# A minibinder for a PadR family regulator

The target is a PadR family transcriptional regulator from Bacillota, or possibly one domain of it.

Target sequence: MPESHERMALTEAVFYILLTLKKPLHGYGIMQKVSEMSGDSVQLGSGTLYGAINTLLNKGWIKIHRQEGTSRKKKEYIITDEGLHIAHQELRRLQHLTTLGEDILGGKDND

The binder is a helical protein of 83 residues.

Starting sequence: SEEEEEAVLRIYEEMLRFVKDNPKLRKYVEEKYEELRREGGGPPSKEDMMDLFDKVMDIALEIRKEEERRRRRRRRRRRRRRR

Predicted complex (target, then binder):
Amino acid sequence: MPESHERMALTEAVFYILLTLKKPLHGYGIMQKVSEMSGDSVQLGSGTLYGAINTLLNKGWIKIHRQEGTSRKKKEYIITDEGLHIAHQELRRLQHLTTLGEDILGGKDND
Amino acid sequence: SEEEEEAVLRIYEEMLRFVKDNPKLRKYVEEKYEELRREGGGPPSKEDMMDLFDKVMDIALEIRKEEERRRRRRRRRRRRRRR
Repeated sequence: MPESHERMALTEAVFYILLTLKKPLHGYGIMQKVSEMSGDSVQLGSGTLYGAINTLLNKGWIKIHRQEGTSRKKKEYIITDEGLHIAHQELRRLQHLTTLGEDILGGKDND
Repeated sequence: SEEEEEAVLRIYEEMLRFVKDNPKLRKYVEEKYEELRREGGGPPSKEDMMDLFDKVMDIALEIRKEEERRRRRRRRRRRRRRR
């Protein structure tokens, strides 16, 4: 794939998924954790989860986590170093937006 | 409990929606659901449904990987013929 000159924002679903995968989780566990972290404002559907997992694996931002000495256990995913770097970039982007929003909308001003 | 029964149905419906356009995977989901129900003598547990969901997801991802491998093999054959 040719290298992109633009950095697109992550979807909200992708950002949540990367955050949940600081520790290993299986697919359904990701859906549960995203709902919990978002206060139920984000409820991933299975199609969205599947598409995101496939994309993140292909980009190398998450990987399948292997456990030594484990019996038959569910496949788990975990964020990679590259994925963590991407998540930090998104965090900085969001911090800039919130700072800009406060400056323009007067988030600290009395109403 | 009623909350567990609702969760089981919700997970099952979500799986059916996920596999609606894949007849083989839909048949797998339906067959596994009936197998779990029969073995347990009643509705499957929430844990059983979560495990099934994860297995269905794993199968779907493996199918996608195989399709990508086939595309790569076709590209290599095209390049080899041109040389």

The target's site includes helical residues G27, Y28, M31, S46, Y50 and N54, strand residue Y77, and loop residues H26, K74 and K75. Nothing here is measured: all structures and outcomes are computed predictions. Each mutant is compared with the reference, the best design so far, which is initially the starting sequence. Changes always refer to the binder.

## Helix 3 and its target neighbors

Problem: What do K46E and E62D, both in helix 3, do to the starting design?

Solution: They are expected to reduce affinity. Binder K46 only grazes target Q32, and glutamate there makes no lasting contact. Position 62 loses its salt bridge to target K75, the binder shifts, and its E14 stops packing against target S46. Either change could be responsible.

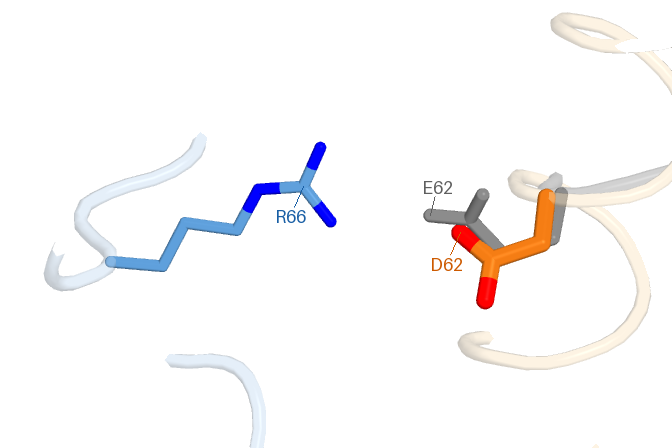
E62D near target R66, with the old binder laid onto the new pose; close-ups show old side chains in gray, new ones in orange and target residues in blue. Throughout, dashed lines are the polar contacts of just the one model drawn; a bond that most other predictions lack is treated as absent in the text.

Problem: How does a mutant with A60G and L61F, neighbors in helix 3, fare?

Solution: This pair is expected to hurt. Glycine gives up alanine's contact with target Y50, while phenylalanine keeps target Y50 and N54 but misses I53. The binder moves, and its D54 loses target H26 and a hydrogen bond to the Y28 backbone. Glycine may loosen the helix, or the ring may fit poorly.

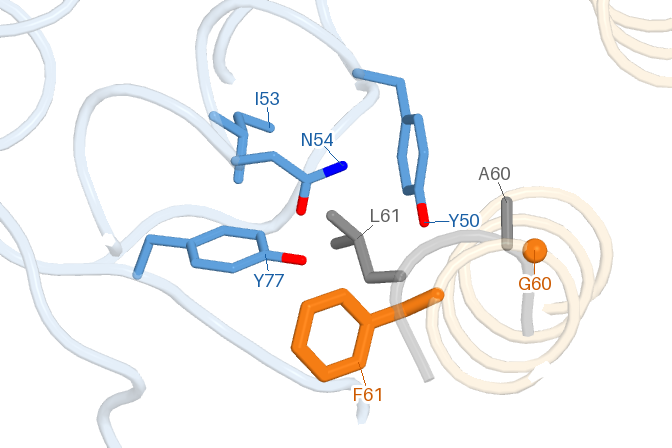
L61F and A60G beside target Y50, I53, N54 and Y77.

Problem: What if E62D is paired with R71E, farther along helix 3?

Solution: The mutant is expected to enhance affinity and becomes the reference. This time the shorter D62 keeps the salt bridge to target K75, so aspartate can reach it. Position 71 has no lasting target contact before or after, and the contacts leave the gain unexplained.

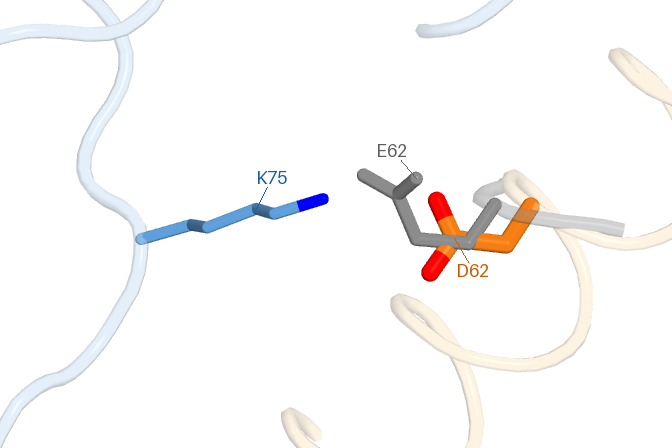
E62D beside target K75.

## The surfaces facing target Y50 and Y28

Problem: What follows from F18M in helix 1, with K46F and R64K in helix 3?

Solution: Affinity is expected to fall sharply. In the reference, binder F18 lies against target S46, G47 and Y50, binder R64 leans on Y50, and binder K46 skims target Q32. The mutant cannot be placed reliably, so its contacts are unknown and no single change can be blamed.

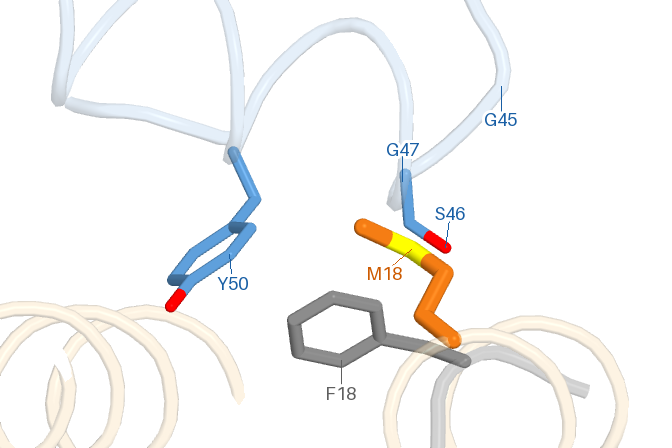
F18M with target G45, S46, G47 and Y50, the mutant laid onto the earlier design's pose.

Problem: What is the effect of D51Q and A60Y in helix 3?

Solution: They are expected to hurt badly. Neutral glutamine forfeits the salt bridges from binder D51 to target R72 and K74. Tyrosine still touches target Y50, but the backbone hydrogen bond from position 60 disappears, as does binder R64's contact with that ring. Lost charge pairing and crowding are both plausible causes.

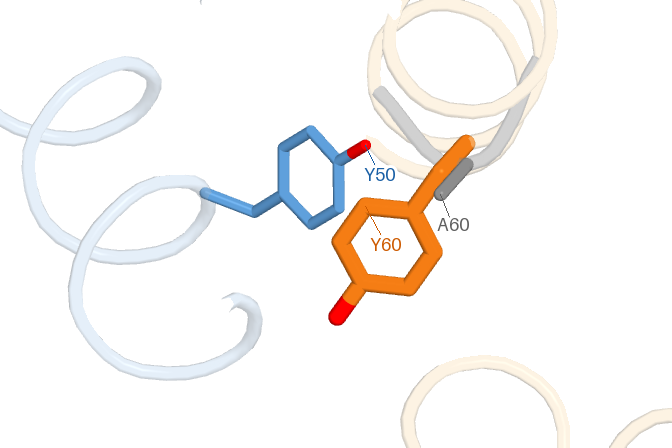
A60Y beside target Y50.

Problem: M50K, I59R and A60K add positive charge to helix 3. What happens?

Solution: The trio is expected to help, and the reference now carries it. Binder K50 rests on target Y28 as methionine did, and K60 on target Y50, though without alanine's backbone hydrogen bond. Lysine's hydrocarbon stem can cover a ring while its charge stays in water. Position 59 remains off the interface. Binder D54 trades its hydrogen bond to target H26 for packing on Y28 and a salt bridge to K74, while binder M57 moves from target Y50 to I53. No change is isolated.

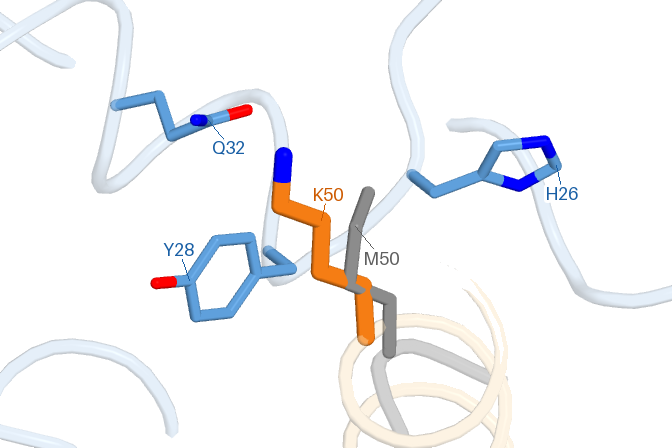
M50K among target H26, Y28 and Q32.

Problem: How do the consecutive changes K60R, L61M and D62T in helix 3 compare?

Solution: A large reduction in affinity is expected. Arginine still meets target Y50, but methionine keeps only target Y50 and I53, dropping N54 and Y77. Threonine cannot form the salt bridge to target K75, and binder D54 also loses target K74. Releasing both loop lysines may be part of the cost.

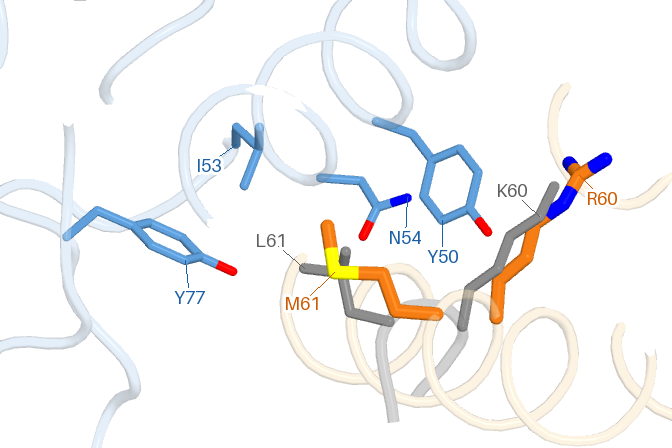
L61M and K60R beside target Y50, I53, N54 and Y77.

Problem: What comes of F18L in helix 1 with R64D in helix 3?

Solution: These changes are expected to enhance affinity, and both enter the reference. The smaller L18 leaves target G47, keeps S46 and Y50, and adds a backbone hydrogen bond to S46, as does binder E14. Binder D64 hydrogen-bonds to target Y50, where arginine only packed. Binder F53 gains target L49 and binder M57 regains Y50, although a few contacts lapse, including binder D58's bond to target Y77. Leucine may let helix 1 sit closer, but the credit cannot be divided.

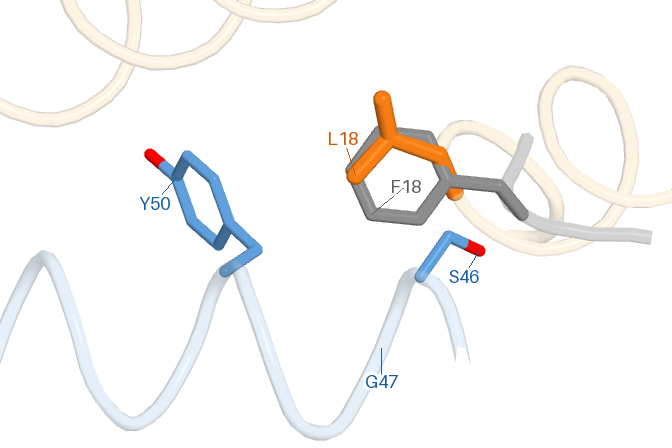
F18L beside target S46, G47 and Y50.

## Around target G27, Y28 and S46

Problem: What does removing two helix 3 charges, through D54N and E66A, do?

Solution: Affinity is expected to stay about level, so the reference stands. Asparagine at binder position 54 loses target K74 but preserves packing on H26 and hydrogen bonds to the G27 and Y28 backbone. This suggests that accepting those bonds matters more than the charge. Position 66 stays clear of the target.

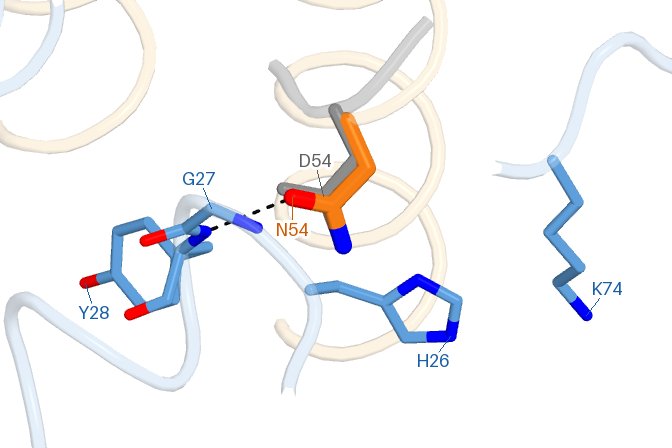
D54N with target H26, G27, Y28 and K74.

Problem: How does L18T in helix 1 fare alongside K50V and F53Y in helix 3?

Solution: The combination is expected to hurt severely. Threonine loses target Y50 and the backbone bond to S46, while valine still touches target Y28. Binder Y53 gains a hydrogen bond to target S46 but leaves M31 and L49. Its hydroxyl may suit that greasy patch poorly, and the two beta-branched residues may also weaken their helices.

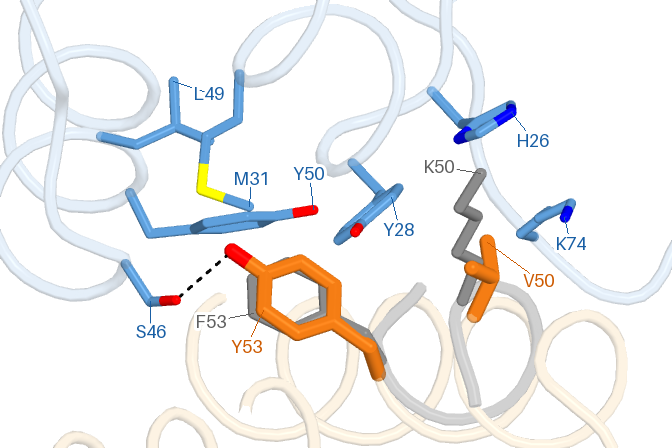
F53Y and K50V with target H26, Y28, M31, S46, L49, Y50 and K74.

Problem: What about E14Q, V29L and R81K, in helices 1, 2 and 3 respectively?

Solution: Little difference in affinity is expected, and none is kept. Binder Q14 reproduces glutamate's packing on target M31 and S46 and its hydrogen bonds to S46, so the charge seems dispensable. Positions 29 and 81 have no persistent target contact either way.

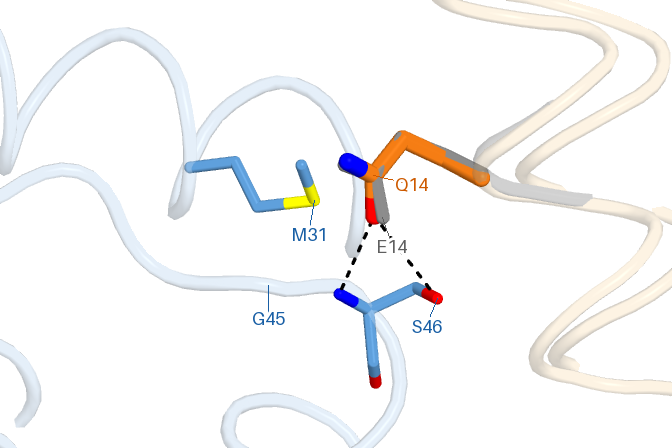
E14Q beside target M31, G45 and S46.

Problem: What is the result of F53L and E68T in helix 3?

Solution: They are expected to reduce affinity greatly. Leucine holds target Y28 and S46 but, like tyrosine, misses M31 and L49. Binder I11 also loses target Y28, and binder D54 its bond to the G27 backbone. Since binder E68 only brushes target N54 and N58 before threonine removes that contact, an underfilled patch at position 53 is the likelier cause.

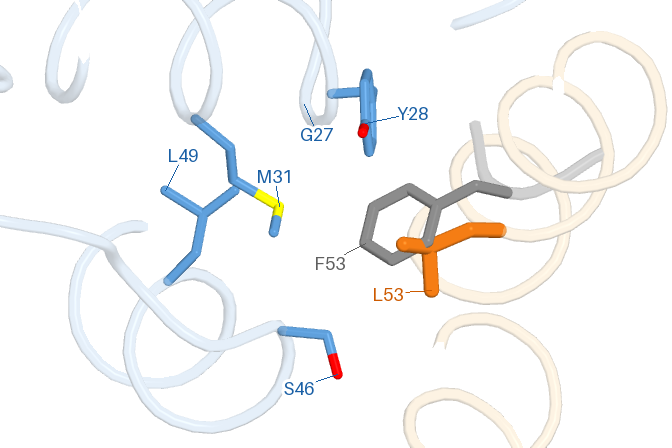
F53L with target G27, Y28, M31, S46 and L49.

Problem: What happens when D54N joins D64Q and R81K in helix 3?

Solution: This mutant is expected to hurt. Binder N54 again keeps the backbone bonds and loses target K74, and position 81 stays remote. Binder Q64 only skirts target Y50 and N54, without aspartate's hydrogen bond, and binder L61 exchanges target L57 and K75 for N54. The other two changes appeared in neutral mutants, which points to D64Q without proving it.

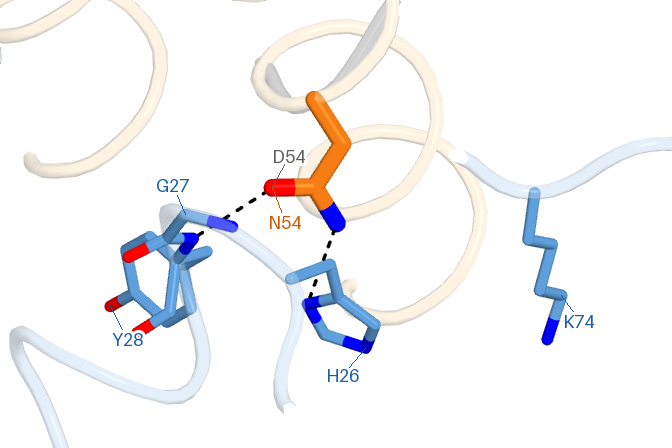
D54N with target H26, G27, Y28 and K74.

Problem: E14Y in helix 1 and D51Y in helix 3 replace acids with rings. How do they fare?

Solution: They are expected to reduce affinity. Binder Y14 still covers target M31 and S46, but only its backbone hydrogen-bonds to S46. Binder Y51 touches target K74 without a salt bridge. Packing apparently does not make up for the lost polar contacts.

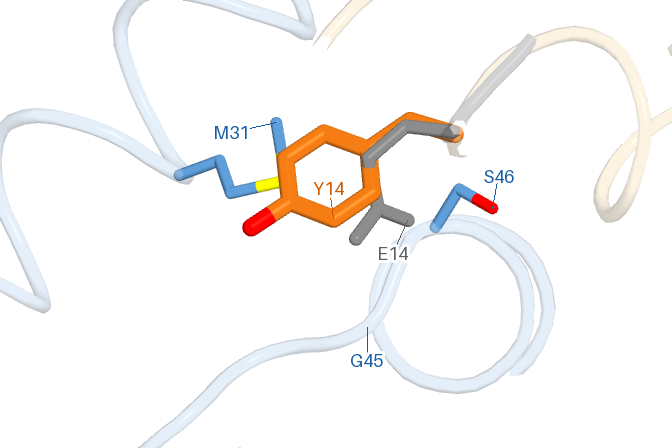
E14Y beside target M31, G45 and S46.

Problem: What if E14Q in helix 1 is combined with D54N in helix 3?

Solution: Affinity is expected to be essentially unchanged, and the reference stays. The amides keep the hydrogen bonds to target S46 and to the G27 and Y28 backbone. The contact with target K74 goes, again at no evident cost.

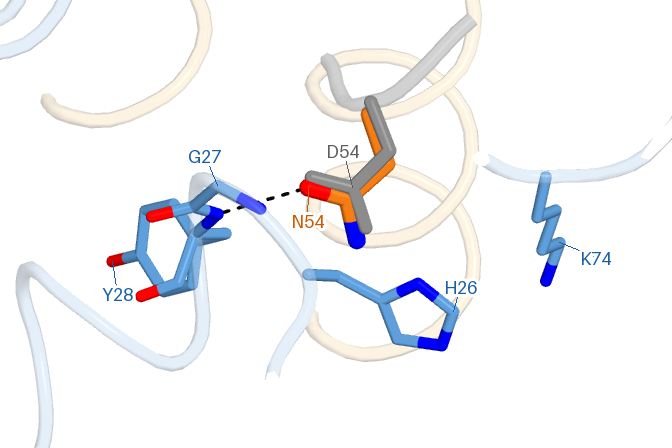
D54N with target H26, G27, Y28 and K74.

Problem: What do E14Q and R17Y, a turn apart in helix 1, do?

Solution: They are expected neither to help nor to hurt appreciably, and are not retained. Binder Q14 keeps its bonds to target S46 but loses M31. Binder Y17 lies against target G47, whereas arginine merely grazed S46, yet the added contact brings no net gain.

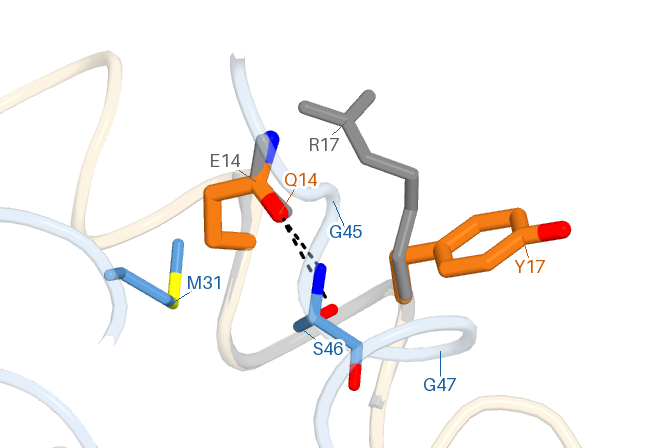
E14Q and R17Y with target M31, G45, S46 and G47.

## The whole interface

The best design carries F18L, M50K, I59R, A60K, E62D, R64D and R71E. Its interface is modelled with confidence, and it is expected to bind far better than the starting design.

Final sequence: SEEEEEAVLRIYEEMLRLVKDNPKLRKYVEEKYEELRREGGGPPSKEDMKDLFDKVMDRKLDIDKEEERRERRRRRRRRRRRR

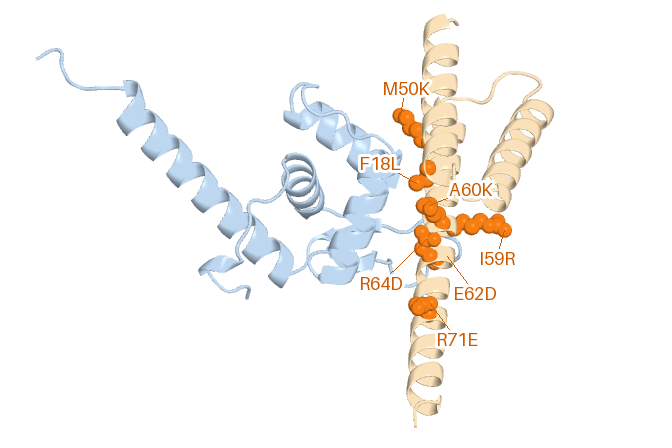
The final complex, with the target in pale blue, the binder in pale orange and side chains that differ from the start as orange spheres.

The predictions favor a hydrophobic center on the binder: F53 against target Y28, M31 and L49, with M57, L61 and L18 around target Y50. Lysines at binder positions 50 and 60 can cover target Y28 and Y50, respectively.

Around that center, they favor well-placed hydrogen-bonding groups: glutamate or glutamine at binder position 14 for target S46, aspartate or asparagine at 54 for the target's G27 and Y28 backbone, and aspartate at 64 for target Y50. Acids at binder positions 51 and 62 suit target K74 and K75.

Because the changes came in groups, the cautions are inferences. The predictions argue against replacing binder F53 or L61, neutralizing positions 51 or 62, and using tyrosine at 14, threonine at 18, glycine or tyrosine at 60, or glutamine at 64.